# Substitutions in a nanobody directed at a Martelella head-tail adaptor protein

The target was the head-tail adaptor protein from Martelella.

Target sequence: MQALDPGAFSVRLELLSPVSVSDGQGGAEISYSLVERLWARLEPVSIGFDEEANGSVVRVTHEIWMRARSDLAPGMRLRMGSRNFAINGWRDPDETGRYTVCRTEEVGL

Starting nanobody sequence, numbered sequentially like the target: QLQLQESGPGLVKPSETLSLTCTVSGGSVSSSDYAWGWIRQPPGKGLEWIGHIDDDGLTDYNPSLENRVTISVDTSKNQFSLKLSSVTAADTAVYYCARKDINTPDPESSLVRGQGTLVTVSS

The predicted pose of the binder on its target:
């Protein structure tokens, strides 16, 4: 892993957490609440797929690089304006504890 | 029309702190659409991003410099600033202040820079 381009963290994203909201009929809908704003780099990938821990296969459209964080959880999204990215998984790309890379699928279009 | 003007000492002694201010006119440092930052070009080298700050005070810094860099905003003066501590001759460069759109994936297409100011680190 090469050192990151200093300008690559040039996009401000919103980290969103899913919240179950009652639909008034005994069920629930998922909405999203803001956790934090963060600087990131969006890196488009050629159409890719990833396997989650439960054996599922998900589409990956972007790798999104950010400073390391420990509060990521299943079901979270990243948002840039009107664009939304479902987080499929994350890793420490160089095992230094400085960065987190999220594997994401752009959704909502 | 947006204008960015760097100011500060052109000569700094080794081990001291380099301090620059960017005065913004024709725009507001409080705008939620933009980040405000610093770039430098050492003699004979390419441009190096130093860091930036948004309207909420969220900063990000070049990892190679992050232990020595502070960027801050003074909304009352419509200015933002750079402090780079413990300088050496390697910090000699032309320093540019810059504005960048925070929702554009291509950082260079939205970048507006000042004219630059040379800072020399020398005893």
């Amino acid at each position: 892993m090469q050192a990151l381009d200093p300008g690559a963290f040039s996009v401000r994203l919103e980290l969103l957490s899913p919240v179950s909201v009652s639909d008034g009929q005994g069920g629930a809908e998922i909405s999203y609440s803001l956790v934090e704003r963060l600087w990131a780099r969006l890196e488009p990938v050629s159409i890719g797929f990833d396997e989650e821990a439960n054996g599922s296969v998900v589409r990956v459209t972007h790798e999104i690089w950010m400073r390391a964080r420990s509060d990521l959880a299943p079901g979270m999204r990243l948002r840039m304006g009107s664009r939304n990215f479902a987080i499929n998984g994350w890793r420490d790309p160089d095992e230094t504890g400085r960065y987190t890379v999220c594997r994401t699928e752009e959704v909502g279009l | 029309q947006l204008q960015l003007q760097e100011s500060g000492p052109g000569l700094v002694k080794p081990s001291e702190t380099l301090s620059l201010t960017c005065t913004v006119s024709g725009g507001s440092v409080s705008s939620s659409d933009y980040a405000w930052g610093w770039i430098r070009q050492p003699p004979g080298k390419g441009l190096e991003w130093i860091g930036h700050i948004d309207d909420d005070g969220l900063t990000d810094y070049n990892p190679s410099l992050e232990n020595r860099v502070t960027i801050s905003v003074d909304t009352s003066k419509n200015q933002f600033s750079l402090k780079l501590s413990s300088v050496t001759a390697a910090d000699t460069a032309v320093y540019y202040c810059a504005r960048k759109d925070i929702n554009t994936p291509d950082p260079e297409s939205s970048l507006v820079r000042g004219q630059g100011t040379l800072v020399t680190v020398s005893s």

All structures and binding effects described here were computed, and none was measured.

1. With N103Y in CDR3, the predicted interface was better than that of the starting nanobody. Asn103 had only grazed target Arg12, Met80 and Gly81, whereas the tyrosine rested against Met80 and Gly81. Its broad aromatic ring probably covered this largely nonpolar patch better than a small amide could. This candidate became the working design.

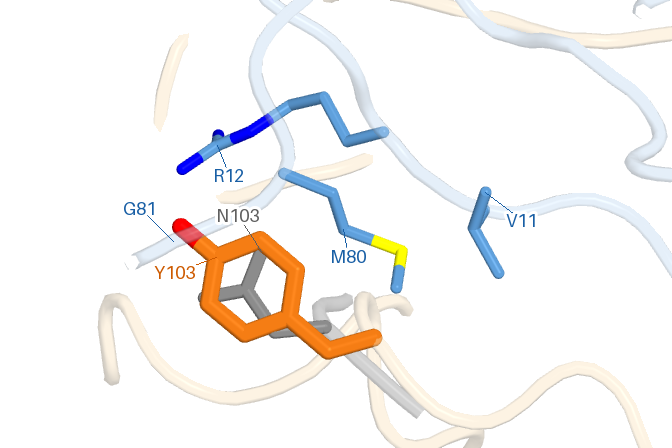
N103Y is shown with target Val11, Arg12, Met80 and Gly81, with the old side chain gray, the new one orange and target residues blue. These views use one predicted model apiece and draw its polar contacts as dashes; the text counts only contacts that most of the models share.

2. Together, H52T, K100L and T104W appeared highly detrimental to predicted binding. Binder His52 had hydrogen-bonded to target Ser10 and lain against Trp39, while binder Lys100 bonded to the Ser10 backbone and Thr104 made only light contact. The candidate could not be placed reliably on the target, so its new contacts were unknown and no single substitution could be blamed. None was kept.

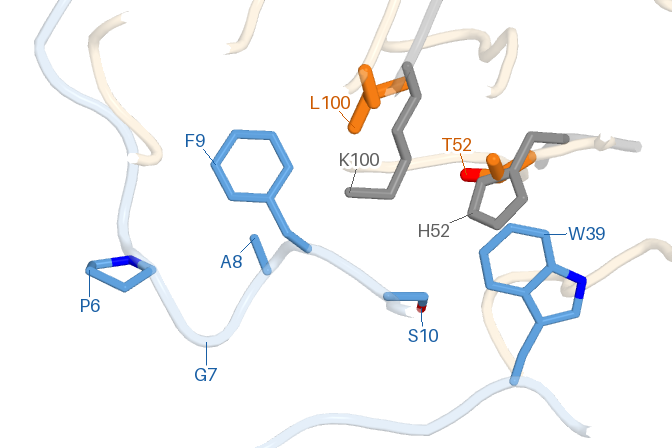
H52T and K100L are shown near target Phe9, Ser10 and Trp39.

3. The modelled interaction of the D56E variant kept roughly the strength of the working design. In CDR2, Asp56 had scarcely reached target Arg12 and Arg37, and the longer glutamate formed a salt bridge with Arg37. The cost of shedding water and restraining a flexible side chain may have offset the new attraction. The substitution was not adopted.

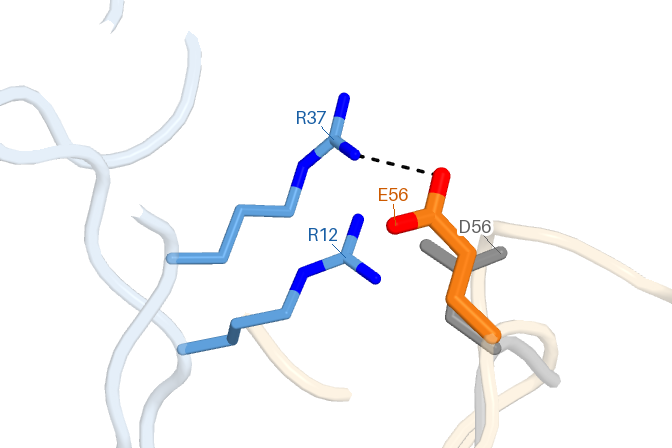
D56E is shown beside target Arg12 and Arg37.

4. With D60L and P105H, the computed interface was worse than that of the working design. Leu60 lay against target Phe9, Trp39 and Arg67 but lacked the aspartate's hydrogen bond to Ser10, and His105 met target Leu42 where proline had met Val11. Binder His52 and Asp56 gained packing, while Lys100 lost its bond to target Ser10 and Tyr103 its contact with target Gly81. The new packing may not have repaid these losses, and the pair was set aside.

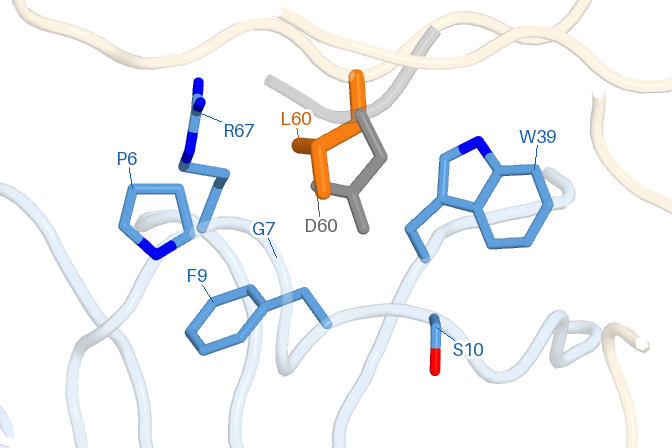
D60L is shown among target Phe9, Ser10, Trp39 and Arg67.

5. D55G with D60Y appeared detrimental to modelled binding. Glycine at CDR2 position 55 removed a salt bridge to target Arg12. Tyr60 gave up the hydrogen bond to target Ser10, bonded instead to the Pro6 backbone, and lay against Pro6, Phe9 and Trp39. Removing two acidic groups beside an arginine-rich surface plausibly outweighed the ring's added contacts, although the two effects could not be separated. The working design was unchanged.

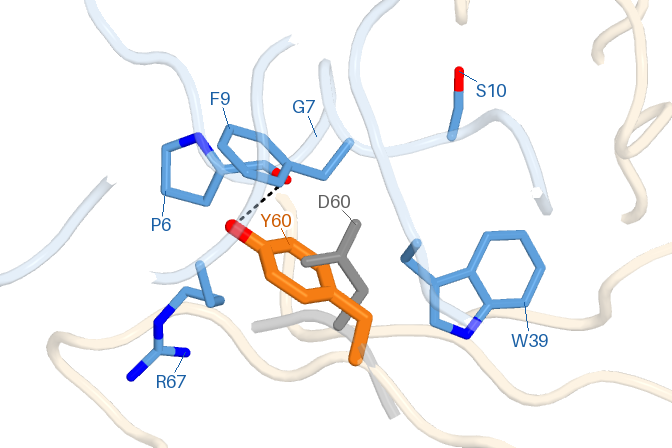
D60Y is shown with target Pro6, Phe9, Ser10, Trp39 and Arg67.

6. The predicted interaction of the variant carrying T59A, I102V and P105T gained strength over the working design. Ala59, like threonine, only skimmed target Trp39. Val102 preserved the isoleucine's main-chain hydrogen bond with target Arg12 and its packing against Arg12 and Trp39, while Thr105 reached target Leu42 as well as Val11. Binder Asp54 and Asp55 also gained salt bridges to target Arg37, and binder Ser32 a backbone hydrogen bond to Arg12. The loops may have settled more closely, but no one substitution could be credited. All three were carried forward.

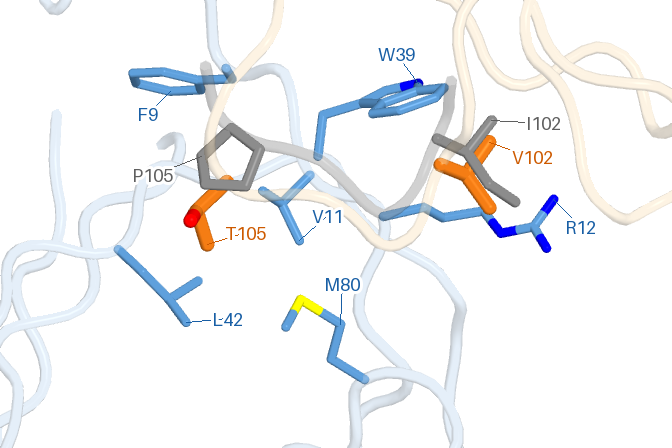
I102V and P105T are shown with target Val11, Arg12, Trp39 and Leu42.

7. With D54E, Y61I and K100N, the predicted interface was far worse than that of the working design. Asp54 had bridged target Arg12 and Arg37, the Tyr61 backbone had bonded to target Arg67, and Lys100 had bonded to target Ser10. No dependable bound structure emerged to show which of these contacts had been disturbed. The candidate was discarded.

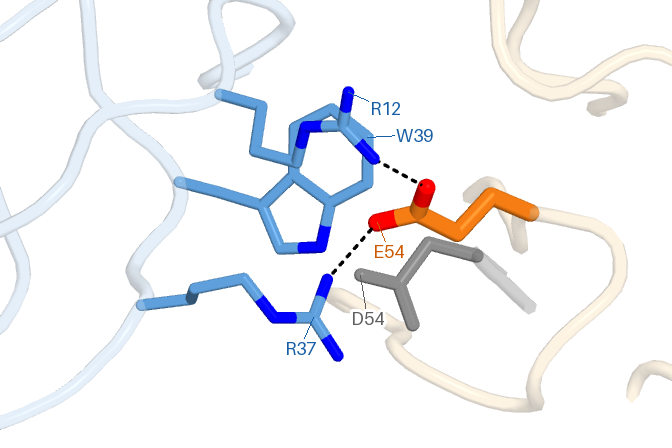
D54E is shown beside target Arg12, Arg37 and Trp39.

8. The combination of H52Y, D60F and Y61W appeared strongly detrimental to computed binding. His52 and Asp60 had both touched target Phe9 and Trp39, and Asp60 and Tyr61 had both engaged target Arg67. Phenylalanine could not supply the aspartate's salt bridge, and three enlarged side chains may have crowded CDR2, but the modelled complex was too uncertain to confirm this. None was retained.

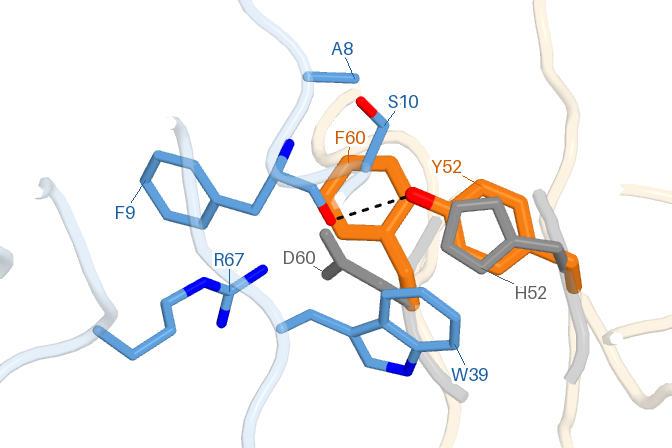
D60F and H52Y are shown near target Phe9, Trp39 and Arg67.

9. The modelled interaction of the L58I and Y61E variant lost much strength against the working design. Leu58 had nestled among target Arg12, Arg37, Leu38 and Trp39, with a backbone hydrogen bond to Trp39, and Tyr61 had bonded through its backbone to target Arg67. The candidate found no well-defined position on the target. Either new side chain might have disturbed this stretch of CDR2, and both were dropped.

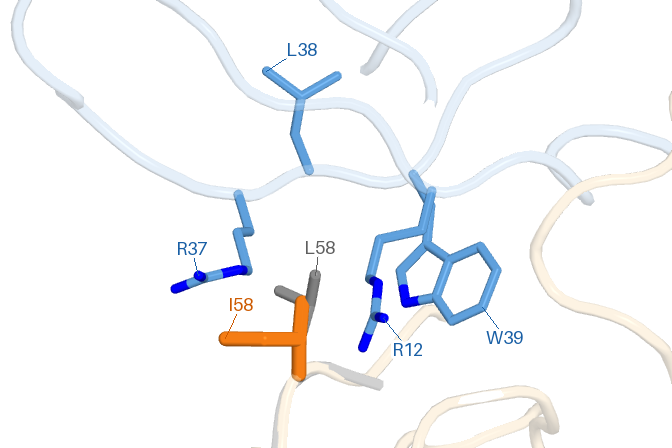
L58I is shown with target Arg12, Arg37, Leu38 and Trp39.

10. With V102M and Y103D, the computed interface was much poorer than that of the working design. Met102 still lay against target Arg12 and Trp39 but lost the main-chain bond with Arg12. Asp103 exchanged the tyrosine's contacts with target Met80 and Gly81 for hydrogen bonds to Ser10 and Arg12 and a salt bridge with Arg12. Binder Asp55, Leu58 and Lys100 also lost contacts. CDR3 seemed to have rearranged at a cost that its new polar bonds did not cover, and the pair was rejected.

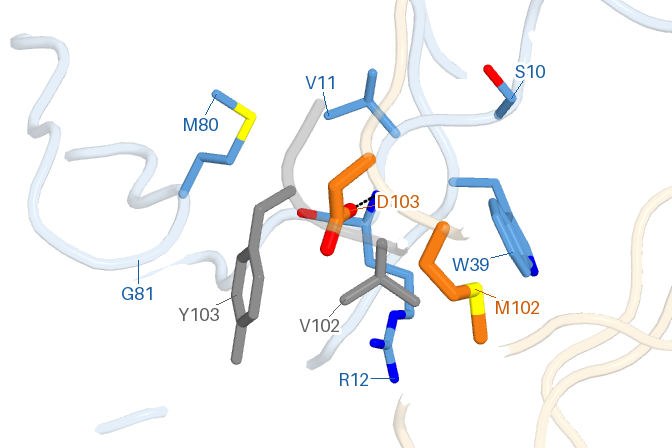
V102M and Y103D are shown among target Ser10, Arg12, Trp39, Met80 and Gly81.

11. L58I alone appeared highly detrimental to predicted binding. Leucine had fitted against target Arg12, Arg37, Leu38 and Trp39, yet its isomer yielded no reliable complex. Isoleucine is similarly hydrophobic but branches next to the backbone, which suggested that this site depended on shape. The substitution was enough to account for the loss in candidate 9, leaving the effect of Y61E unknown. Leu58 stayed.

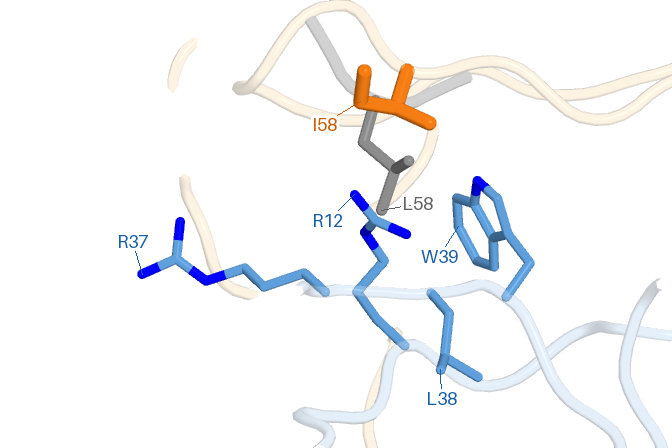
L58I is shown beside target Arg12, Arg37, Leu38 and Trp39.

12. The computed interaction of the H52Y variant lost strength against the working design. Tyrosine, like histidine, hydrogen-bonded to the backbone of target Phe9 and rested against Trp39, so the contacts did not explain the decline. The larger ring may simply have fitted less comfortably. The binder kept His52.

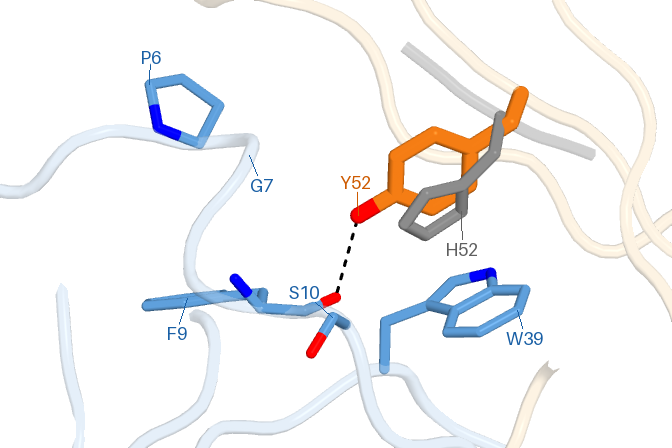
H52Y is shown near target Phe9, Ser10 and Trp39.

13. With A59P, D60Y and V102Y, the modelled interface was far worse than that of the working design. Ala59 had made little contact, but Asp60 had paired with target Arg67, and Val102 had sat against target Arg12 and Trp39. No trustworthy binding geometry was obtained. A proline constraint in CDR2, the lost charge and added bulk at position 102 were all possible causes, and the candidate was set aside.

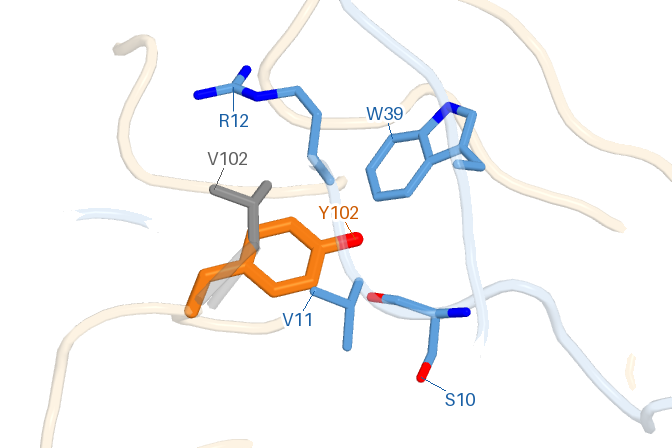
V102Y is shown with target Ser10, Val11, Arg12 and Trp39, with the variant laid onto the earlier design's pose.

14. Together, S32N, L58Q and A59Y appeared very harmful to predicted binding. In CDR1, Ser32 had bonded through its backbone to target Arg12, while Leu58 had packed against target Arg12, Arg37, Leu38 and Trp39. The candidate's placement remained unresolved. A polar glutamine at the sensitive position 58 was a reasonable suspect, although the other substitutions could have contributed. None was carried forward.

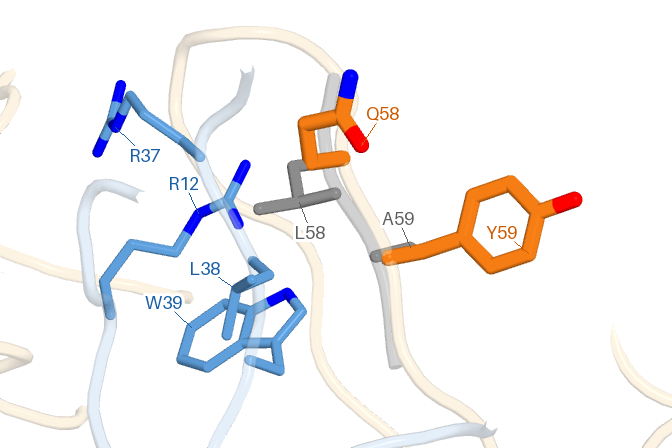
L58Q and A59Y are shown with target Arg12, Arg37, Leu38 and Trp39.

15. The predicted interaction of the D56E and D101N variant gained strength over the working design. Glu56 both packed against target Arg37 and formed a salt bridge with it, whereas aspartate had hardly reached it. Binder position 101 only brushed target Ser10 before and after. Because D56E alone had made little difference in candidate 3, the gain may have depended on removing the charge at 101 or on the substitutions adopted in between. Both entered the working design.

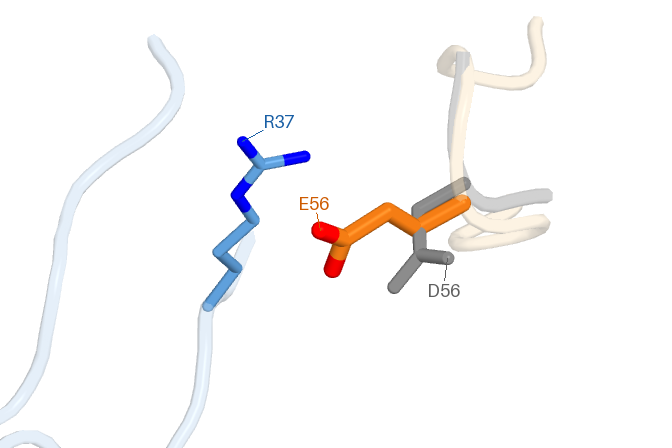
D56E is shown beside target Arg37.

16. With D60Y and V102Q, the computed interface was much worse than that of the working design. Tyrosine removed the carboxylate that had paired with target Arg67, and glutamine put a longer, polar side chain where valine had lain against target Arg12 and Trp39. Either could have been costly, and no credible complex was available to distinguish them. The pair was discarded.

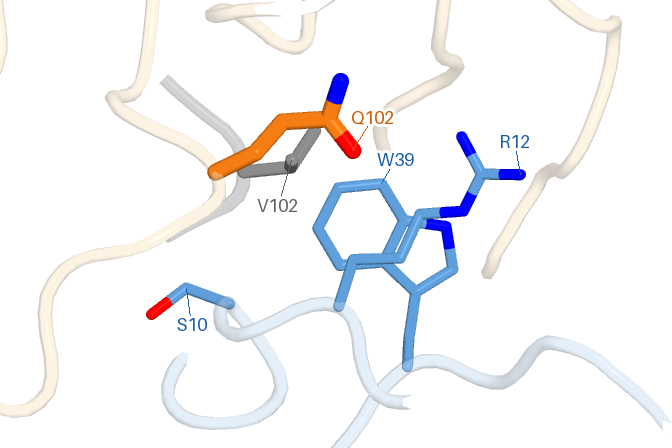
V102Q is shown near target Ser10, Arg12 and Trp39.

17. Y103W appeared strongly detrimental to modelled binding. Tryptophan rested against target Gly81 as tyrosine had, but the neighbouring binder residue, Val102, lost its main-chain hydrogen bond with target Arg12. The bulkier ring probably displaced the CDR3 backbone. The same bond had disappeared in candidate 10, which supported its importance. Tyr103 was retained.

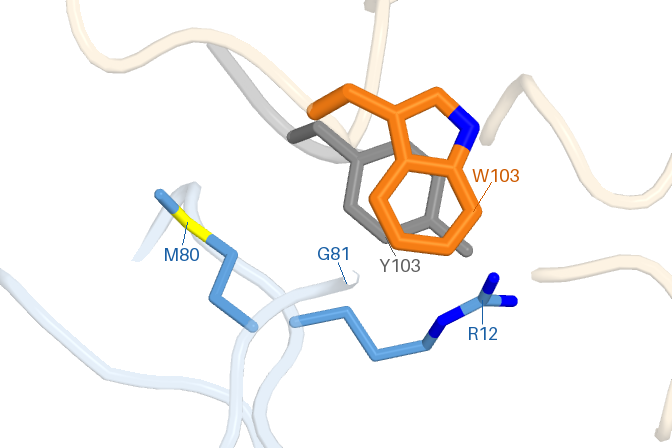
Y103W is shown with target Arg12, Met80 and Gly81.

18. The computed interaction of the E108G variant kept about the strength of the working design. Neither glutamate nor glycine at this CDR3 position made lasting contact with the target, which probably explained why removing a charged side chain mattered so little. The substitution was not adopted.

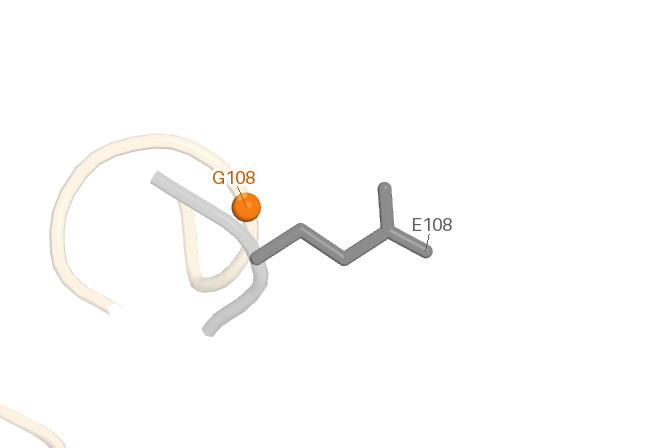
E108G is shown with no target residue close enough to be drawn.

19. With K100I and T104D, the predicted interface was better than that of the working design. Ile100 lost the lysine's hydrogen bond to target Ser10 and only grazed that residue, while Asp104 lightly touched target Val11. New packing appeared elsewhere, between binder Trp49, Pro63 and Thr105 and target Asp5, Arg67 and Met80, respectively. Binder Asp55 and Glu66 lost their respective salt bridges to target Arg37 and Arg67. The local contacts did not explain the gain, which may have reflected a shift in how the nanobody sat. Both substitutions were kept.

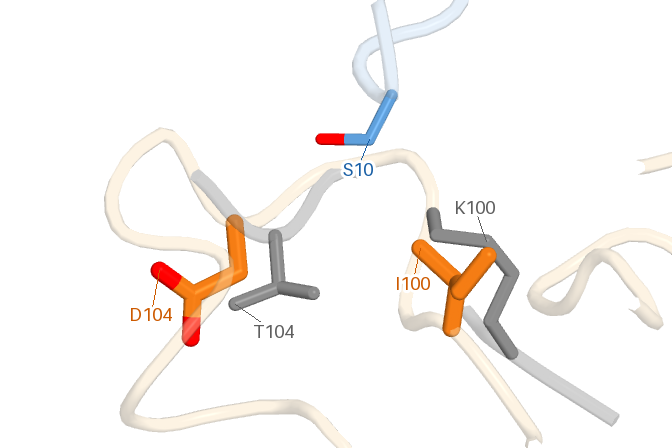
K100I and T104D are shown with target Ser10.

Candidate 19 was the best design overall, carrying D56E, T59A, K100I, D101N, I102V, N103Y, T104D and P105T. Its predicted binding was far better than that of the starting nanobody, and its interface was modelled with confidence.

Final sequence: QLQLQESGPGLVKPSETLSLTCTVSGGSVSSSDYAWGWIRQPPGKGLEWIGHIDDEGLADYNPSLENRVTISVDTSKNQFSLKLSSVTAADTAVYYCARINVYDTDPESSLVRGQGTLVTVSS

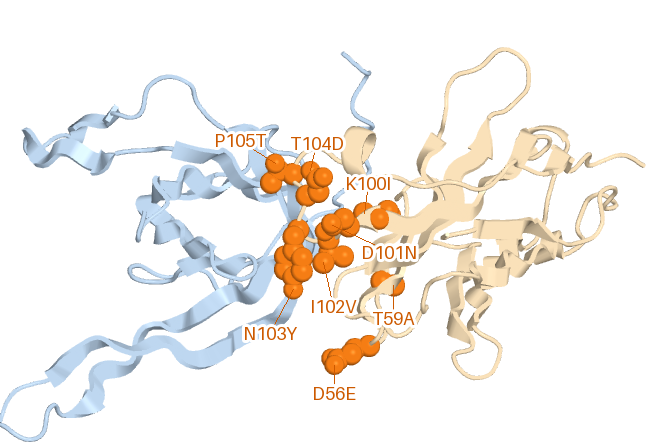
The final complex is shown with the target pale blue, the binder pale orange and the side chains that differ from the start as orange spheres.

The predictions favored a binder that surrounded target Trp39 with closely fitting side chains and met the nearby arginines with acidic ones. Binder Ala35, His52, Leu58 and Val102 packed around the tryptophan, with leucine strongly preferred to isoleucine at 58 and histidine preferred to tyrosine at 52. Binder Asp54, Asp55 and Glu56 together engaged target Arg12 and Arg37, and binder Asp60 paired with target Arg67. Backbone hydrogen bonds from binder positions 32, 58, 61 and 102 supported this arrangement. In CDR3, the favored pattern was a compact hydrophobic residue at 102, tyrosine at 103 against target Met80 and Gly81, and threonine at 105 against target Leu42 and Met80. The hydrogen bond from binder Lys100 was dispensable.

The predictions argued against reshaping binder Leu58, enlarging the rings at 52 or 103, or disturbing the main-chain bond between position 102 and target Arg12. Hydrophobic or aromatic residues at 60 and longer side chains at 102 also fared poorly, although they were tested only alongside other substitutions. An added salt bridge did not by itself ensure better predicted binding, and the favored designs preserved the close fit around target Arg12 and Trp39 while extending contact at its edges.